Nanobody designs against molybdopterin converting factor subunit 1 from Marinomonas

Target sequence: MHKLDVVFFASLRESLGKEKVTIELDKVTSIEEIKQAVASLLDNPDPLFEEGIQASIDYNFARDSSKVDPESVKEVAFFPPVTGG

Starting nanobody, numbered sequentially along the chain: QVQLVESGGGLVQAGGSLKVSCAASGRTSSIYDMAWFRQAPGKEREFVSGIYWSGIAIYADSVKGRFTISRDNTKNTVSLQMDSLKPEDTAVYYCAAASKNYYLNRLTPKNGYWGQGTQVTVSS

Predicted structure:
């Protein structure tokens, strides 16, 4: 099992009340599956599933279908859309 | 129907280790995600750890770094290796399972399958 930090930024961090959670995985998975798993570590996961929430894999923008390889990826982040784009 | 049976509980000294296991039988094709909960005397049941069909594992803060969940989907079993045990880990440990699309930490008797529990006692 590899550890993966899942980090929340900006207003999403404030809405969730957490800056970071850590999960473990041993095979390639997707951002969508990671989002579902981290929701079980949050008191109120609703802000994570709002439209426009963005993701990154090791600081590169990602989609819900993007793959995460636990052998190479150390961080996934979620954050709200930036105002003005 | 799905039946879950826990095993491996017992008495262990503080600082010790114990492994509990849960075997699922019956209509196991409806089971995707599995979890461990525990309940100490006089306390509410609490989430300990979960493992998704995808292989993602999650842990409650109180056990992170000490407990390791593992799963064998070919045998429909989930195990919890518990290291560095403390007296406050003393509880009945319950296995639970759900179909997909449930938050594992929010499983209840009405929306998940549950075992009968196995007692873990950690002496000081």
């Amino acid at each position: 099992m590899h550890k993966l930090d899942v980090v929340f930024f900006a207003s999403l961090r404030e809405s969730l009340g957490k800056e970071k959670v850590t999960i473990e995985l041993d095979k390639v998975t997707s951002i969508e599956e990671i989002k579902q798993a981290v929701a079980s570590l949050l008191d109120n996961p609703d802000p994570l599933f709002e439209e426009g929430i963005q993701a990154s894999i090791d600081y590169n923008f990602a989609r819900d279908s993007s793959k995460v390889d636990p052998e190479s990826v150390k961080e996934v982040a979620f954050f709200p859309p930036v105002t003005g784009g | 129907q799905v039946q879950l049976v826990e095993s491996g509980g017992g008495l262990v000294q503080a600082g010790g280790s114990l492994k509990v296991s849960c075997a699922a039988s019956g209509r196991t094709s409806s089971i995707y995600d599995m979890a461990w909960f525990r309940q100490a005397p006089g306390k509410e049941r609490e989430f300990v750890s979960g493992i998704y069909w995808s292989g993602i594992a999650i842990y409650a803060d109180s056990v992170k770094g000490r407990f390791t969940i593992s799963r064998d989907n070919t045998k429909n079993t989930v195990s919890l290796q518990m290291d560095s045990l403390k007296p406050e880990d003393t509880a009945v440990y319950y296995c639970a399972a759900a179909s997909k699309n449930y938050y594992l930490n929010r499983l209840t008797p009405k929306n998940g399958y549950w075992g009968q529990g196995t007692q873990v006692t950690v002496s000081s």

All structures and effects on binding are computed predictions, not measurements.

Design 1. G55->Y places an aromatic ring in the nanobody's CDR2, where the glycine only grazes target M1 and the stretch from E24 to K27. The predicted outcome is a loss of binding. The tyrosine rests against target K27, but a large side chain may crowd this spot or restrict a backbone that glycine leaves flexible. The starting design remains the current lead.

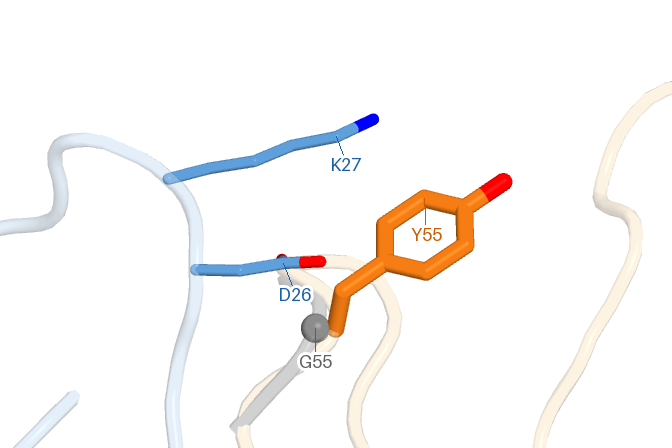
G55->Y beside target D26 and K27, with the old side chain in gray, the new one in orange and target residues in blue. These views use one predicted model apiece and draw its polar contacts as dashes; the text goes by what most predictions agree on, which may be fewer bonds.

Design 2. G55->W/I56->Y enlarges neighboring CDR2 residues. G55 makes only glancing contact, while I56 nestles among I23 on the target's strand, T29 in a loop, and E33, I34 and A37 on its helix. For predicted binding, the pair is very harmful. The variant cannot be placed reliably on the target. The groove between strand and helix may not fit a tyrosine, though the tryptophan could also be responsible.

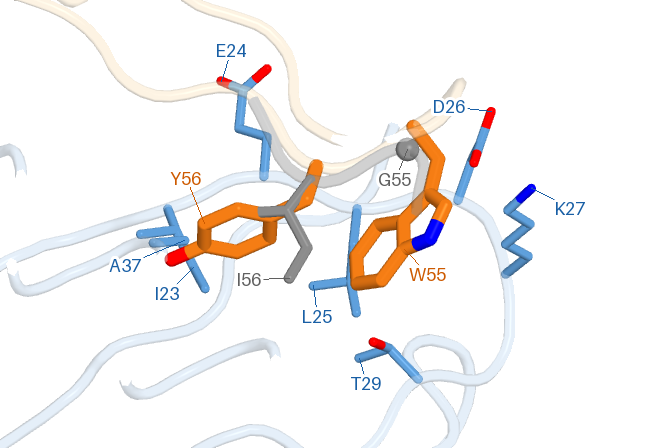
G55->W/I56->Y laid onto the earlier design's pose, with target I23 to K27, T29 and A37.

Design 3. A57->R/N101->R adds positive charge to CDR2 and CDR3. A57 forms a backbone-to-backbone hydrogen bond with target E24, and N101 has no lasting contact. The variant's predicted affinity increases. R57 keeps the backbone bond, lies against target M1 and forms a salt bridge with D26, while R101 pairs with target E33. Nanobody Y103 gains target Q36, and I56 loses T29. Long cationic side chains plausibly suit this acidic surface, although neither arginine can be credited separately. This becomes the current lead.

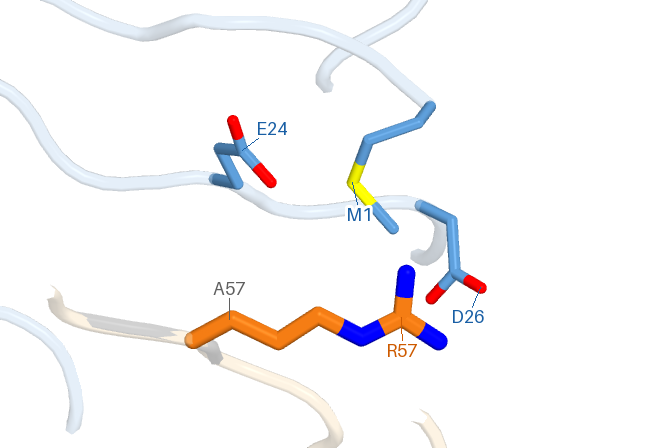
A57->R with target M1, E24 and D26.

Design 4. S54->G/I58->H/N105->G alters both loops. S54 touches target E33, I58 sits against the hydrophobic I23 and L41, and N105 lies on target S40 and hydrogen-bonds to its backbone. The modelled outcome is a large loss of binding. The glycines make backbone hydrogen bonds, G54 to target K27 and G105 to S40. H58 bonds to the backbone of target T22 and keeps L41 but leaves I23, and the R101 salt bridge to target E33 disappears. The new polar bonds probably do not make up for the lost packing and charge pairing.

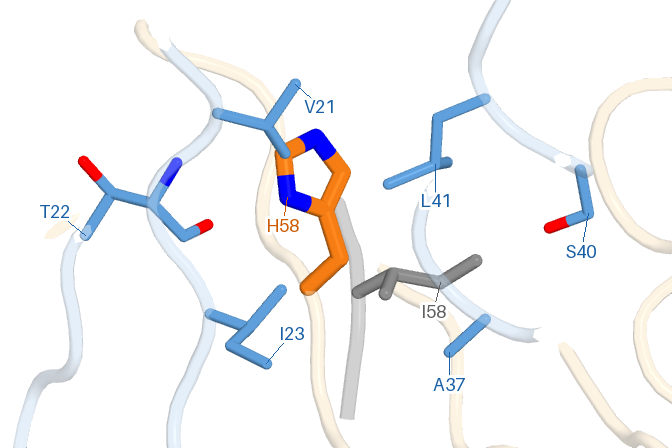
I58->H with target T22, I23, A37, S40 and L41.

Design 5. Y52->L replaces a CDR2 tyrosine that leans on A37 of the target helix and hydrogen-bonds to S40. For binding, the substitution is predicted to be beneficial. Leucine keeps A37 and gives up the hydrogen bond. Nanobody R101 now touches target Q36 and N105 bonds to the backbone of L42, while the R57 salt bridge to D26 and a Y59 hydrogen bond to E24 drop out. A smaller nonpolar side chain may let the nanobody settle closer to the helix. This becomes the current lead.

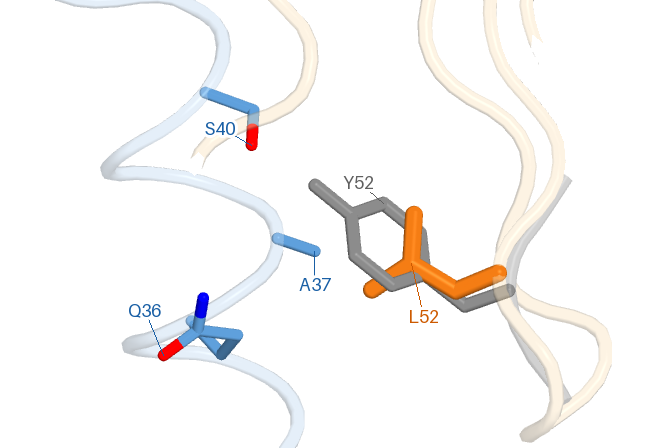
Y52->L with target Q36, A37 and S40.

Design 6. Y103->P removes a CDR3 ring that spreads over target Q36, A39, P45 and F49. The variant's predicted affinity is roughly maintained. Proline touches only A39, and the links from nanobody D61 to target K18 and from R106 to the L42 backbone are lost. The contacts do not explain the tolerance, but the ring appears dispensable. The current lead keeps Y103.

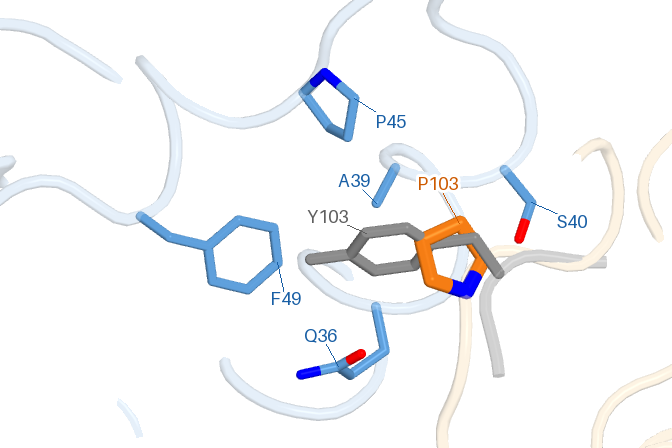
Y103->P with target Q36, A39, S40, P45 and F49.

Design 7. I56->F/Y59->I/Y103->F exchanges hydrophobic shapes. I56 occupies the target groove lined by I23, E33, I34 and A37, Y59 rests on target E24, and Y103 covers the patch around P45. The computed outcome is a severe loss of binding. No dependable binding arrangement emerges. Since position 103 tolerates even proline, a ring in the groove or the loss of Y59 is the likelier cause, and the design is set aside.

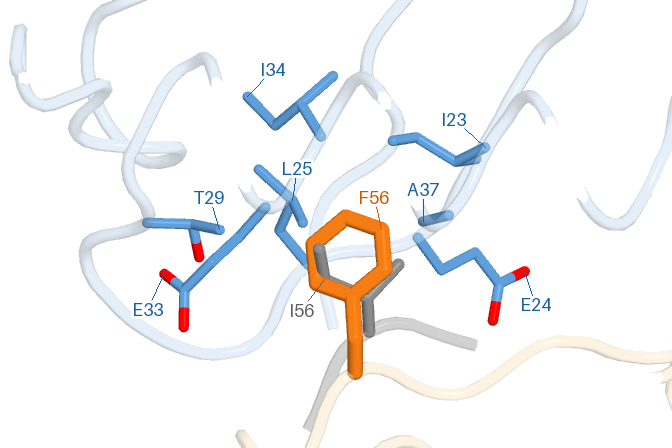
I56->F with target I23, T29, E33, I34 and A37.

Design 8. I58->V trims a methyl group from a CDR2 residue that contacts target I23, A37, S40 and L41. For predicted binding, this is inconsequential. Valine keeps I23, A37 and L41, while nanobody I56 regains target T29 and R106 loses its bond to the L42 backbone. A slightly smaller branched side chain seems enough to cover this hydrophobic patch. The current lead keeps I58.

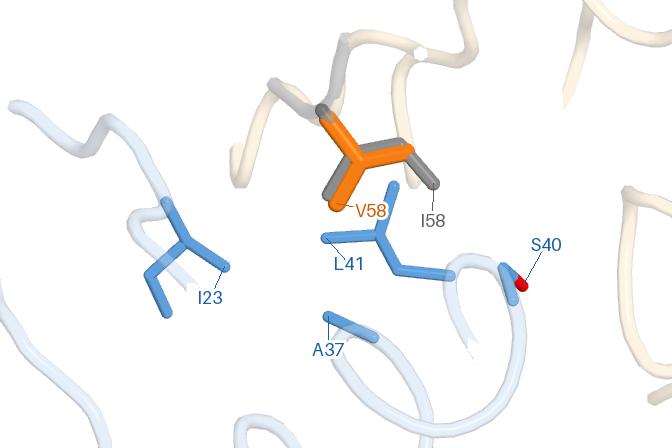
I58->V with target I23, A37, S40 and L41.

Design 9. S54->K/I56->Y/R106->K changes the serine against target E33, the isoleucine in the groove, and a CDR3 arginine that touches target P45 and hydrogen-bonds to the backbone of L42 and D43. The variant's predicted affinity falls steeply. Its position on the target is left unresolved. The lysines are not tested separately, but an oversized residue at 56 is again a plausible cause. The current lead stands.

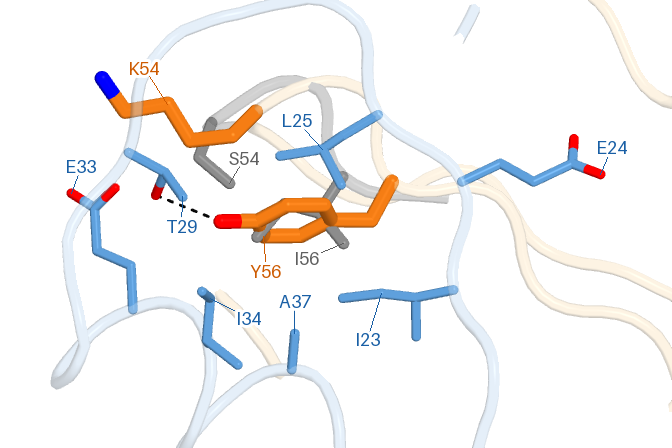
I56->Y and S54->K with target I23, T29, E33, I34 and A37.

Design 10. R101->S/Y103->M changes CDR3, where R101 pairs with target E33 and touches Q36, and Y103 reaches from target Q36 to F49. The predicted outcome is a large loss of binding. S101 makes no lasting contact and M103 only brushes target S40. The hydrogen bonds from nanobody L104 to target S40 and from R106 to L42 also go. Given the tolerance of proline at 103, losing the arginine is the stronger suspect, though methionine may contribute. Neither is kept.

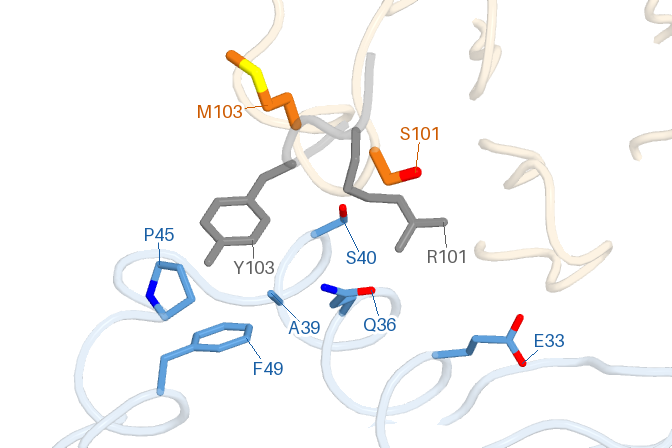
R101->S/Y103->M with target E33, Q36, A39, S40, P45 and F49.

Design 11. I56->V/I58->E/Y102->G replaces the CDR2 isoleucines, which both contact target I23 and A37, and a CDR3 tyrosine that skims target Q36 and S40. For modelled binding, the combination is very harmful. The prediction settles on no credible complex. A carboxylate would be costly to bury beside target I23 and L41, valine may underfill the groove, and glycine may loosen CDR3. These effects cannot be separated, and the current lead stays.

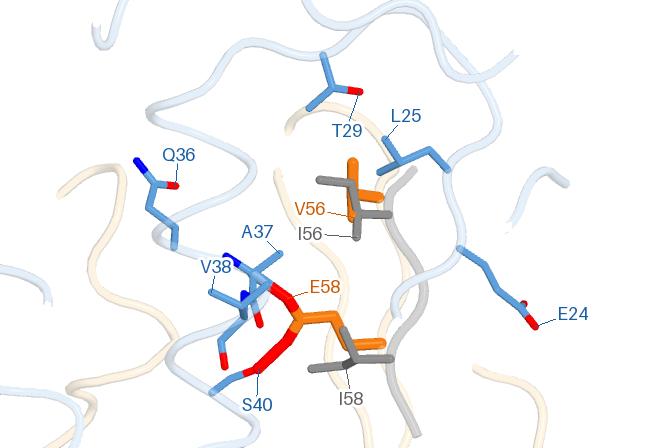
I56->V and I58->E with target E24, L25, T29, Q36, A37 and S40.

Design 12. R101->P/Y103->M/L104->E reworks CDR3. R101 forms the salt bridge to target E33, Y103 covers the patch around P45, and the L104 backbone hydrogen-bonds to target S40. The variant's expected affinity drops sharply. There is no trustworthy structure from which to read contacts. Proline removes the positive charge and constrains the loop, while glutamate adds negative charge near an acidic target, and either could be damaging. None is carried forward.

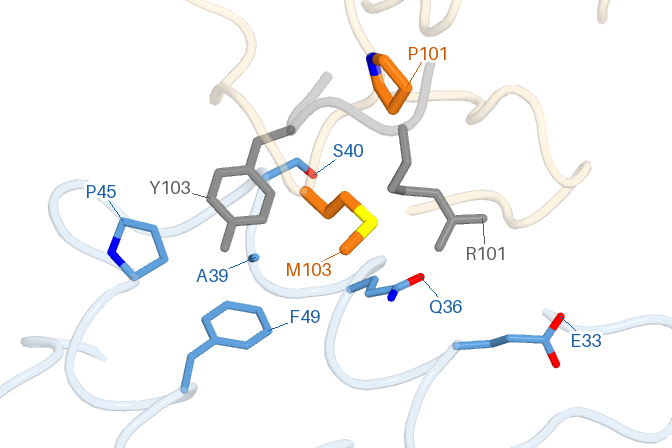
R101->P and Y103->M with target E33, Q36, A39, S40, P45 and F49.

Design 13. I56->Y/R57->V/Y103->I changes the groove residue, the arginine that touches target M1 and pairs its backbone with E24, and the ring over target P45 and F49. The predicted outcome is a major loss of binding. The variant finds no convincing placement, like the earlier designs containing Y56. Valine could in principle keep the backbone bond, so crowding in the groove is the simplest inference, though unproven. The current lead is unchanged.

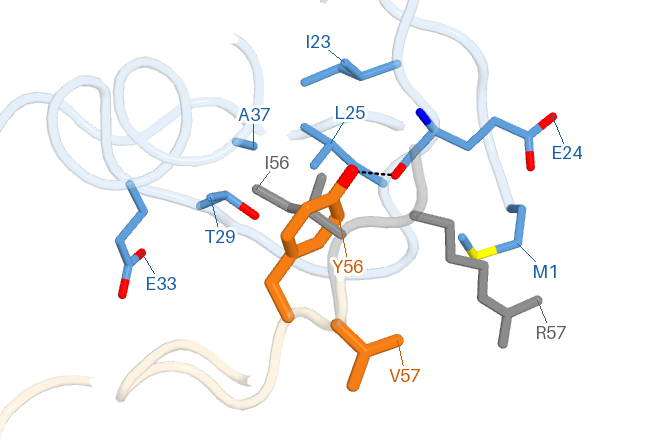
I56->Y and R57->V with target M1, I23, E24, E33 and A37.

Design 14. I56->L/Y103->H/N105->Y swaps the groove isoleucine for its isomer and replaces both Y103 and the asparagine that hydrogen-bonds to the backbone of target S40 and L42. For predicted binding, this is very detrimental. The nanobody shifts on the target. L56 retains only E33, H103 touches only Q36, and Y105 takes over A39, P45 and F49. Nanobody L52 leaves target A37, while F47 meets L41 and S54 bonds to K27 and E33. The bulky Y105 may pull CDR2 out of place, or leucine may fit the groove poorly. The design is dropped.

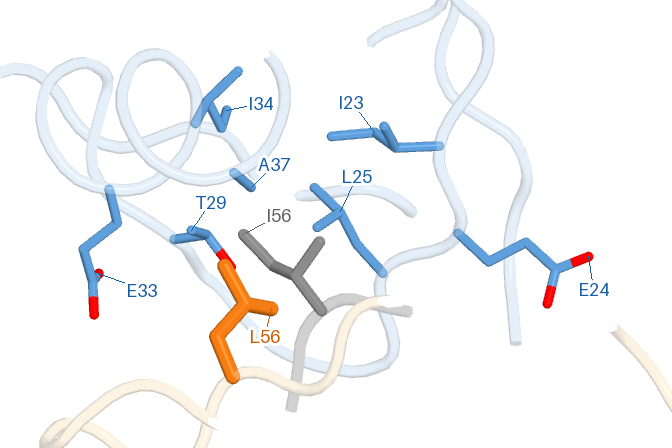
I56->L with target I23, T29, E33, I34 and A37.

Design 15. Y32->R/G55->A/R106->Q touches each CDR. Y32 in CDR1 has no stable contact, G55 grazes target E24, and R106 bonds to the backbone of target L42 and D43 and rests on P45. The variant's predicted affinity rises. R32 also makes no stable contact, A55 brushes target E24 and K27, and Q106 only skims the arginine's former partners. Nanobody R57 gains a salt bridge to target E24, and Y103 loses Q36. The contacts explain little of the gain, and no single substitution can be credited. This becomes the current lead.

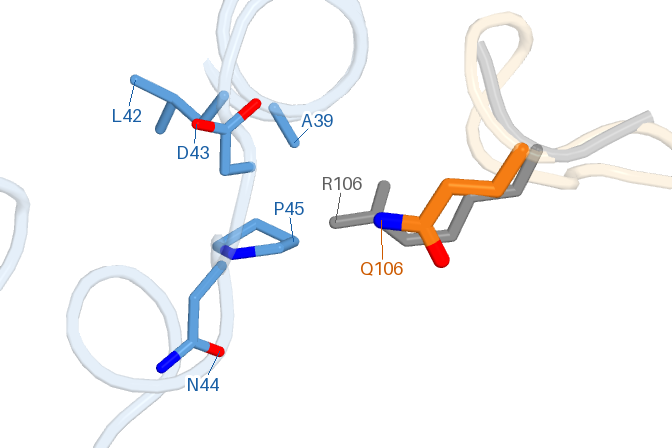
R106->Q with target A39, L42, D43, N44 and P45.

Design 16. Y102->W/Q106->E changes peripheral CDR3 residues, with Y102 just reaching target S40 and Q106 lightly touching L42, D43 and P45. The computed outcome is a large loss of binding. Neither new residue holds a contact. Nanobody Y103 regains target Q36, but R101 loses Q36 and its salt bridges to E32 and E33. Glutamate may be repelled by target D43, or tryptophan may displace the neighboring arginine. The current lead stands.

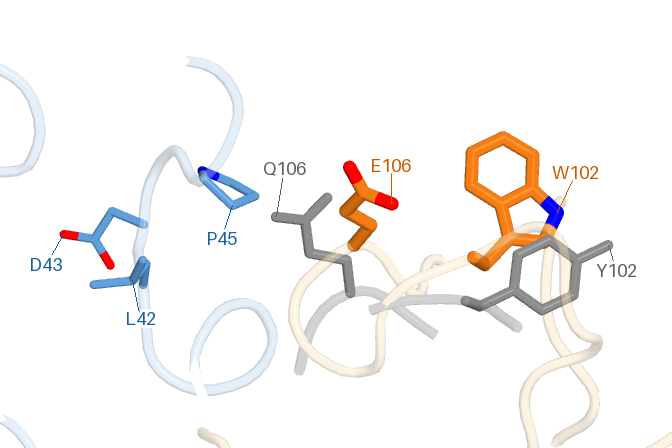
Y102->W/Q106->E with target L42, D43 and P45.

Design 17. I56->R puts a long, charged side chain where isoleucine sits among target I23, E33, I34 and A37. For binding, this is predicted to be very harmful. No reliable complex is obtained, and here the effect belongs to position 56 alone. Although target E33 is nearby, the groove is largely nonpolar and probably accommodates neither the length nor the charge. I56 is retained.

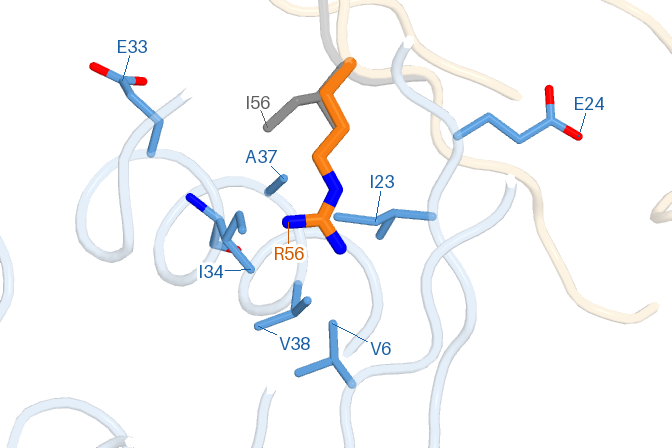
I56->R laid onto the earlier design's pose, with target V6, I23, E33, I34, A37 and V38.

Design 18. L52->Y/R101->H restores the original tyrosine where leucine contacts target Q36 and A37, and replaces the arginine that pairs with target E32 and E33 and touches Q36. The variant's predicted affinity decreases greatly. Y52 touches A37 and recovers its hydrogen bond to S40, but H101 hardly reaches Q36. Nanobody S54 loses target E33, and R57 loses its salt bridge to E24. Histidine is shorter and mostly uncharged, so the lost charge pairing probably adds to the cost of undoing Y52->L. Neither is kept.

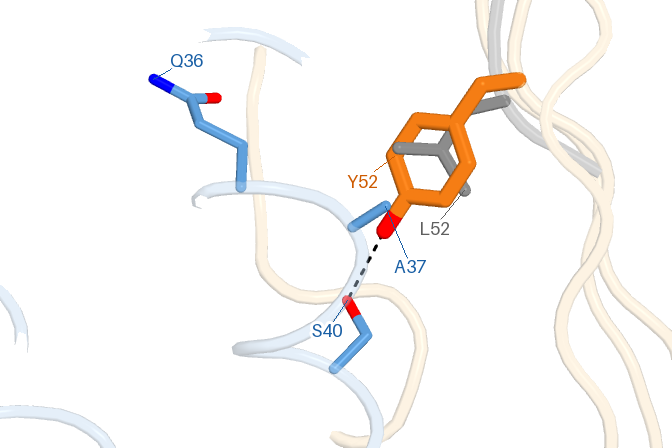
L52->Y with target Q36, A37 and S40.

The best design overall is design 15, which carries Y32->R/Y52->L/G55->A/A57->R/N101->R/R106->Q. Its interface is modelled with confidence, and it is predicted to bind far better than the starting nanobody.

Final sequence: QVQLVESGGGLVQAGGSLKVSCAASGRTSSIRDMAWFRQAPGKEREFVSGILWSAIRIYADSVKGRFTISRDNTKNTVSLQMDSLKPEDTAVYYCAAASKRYYLNQLTPKNGYWGQGTQVTVSS

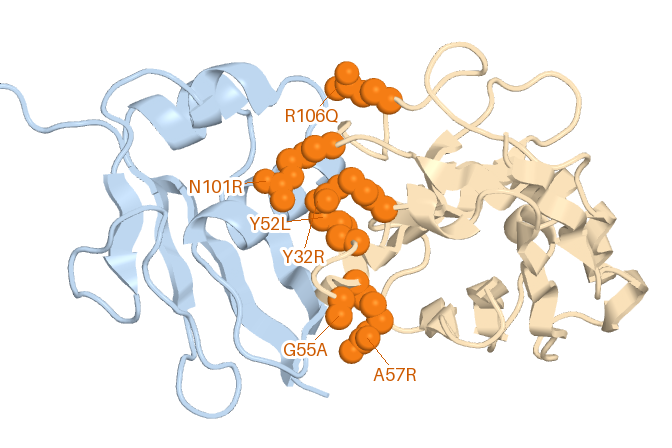
The final complex, with the target in pale blue, the nanobody in pale orange and side chains that differ from the start as orange spheres.

The predictions favor a binder that fills the space between the target's strand and helix with compact aliphatic side chains. Nanobody I56, against target I23, I34 and A37, appears least tolerant: every design that replaces it fares much worse, although only arginine is tested alone. Position 58 accepts isoleucine or valine against target I23 and L41, and position 52 does better with leucine than tyrosine over A37.

Around this core, the predictions favor arginines facing the target's acidic residues, with R101 reaching E32 and E33, and R57 reaching E24 and D26 while its backbone pairs with the strand. The best design also keeps nanobody S54 against target E33, Y59 against E24 and D61 paired with K18, along with hydrogen bonds from L104 and N105 to the target's S40 to L42 segment. Y103 covers target A39, P45 and F49 but can give way to proline, and position 106 need not be arginine.

The predictions argue against aromatic residues at 55 and against bulk or charge at 56. With less certainty, because these substitutions come only in combinations, they also disfavor polar residues at 58, removal of R101, and glutamate in CDR3 near this acidic surface.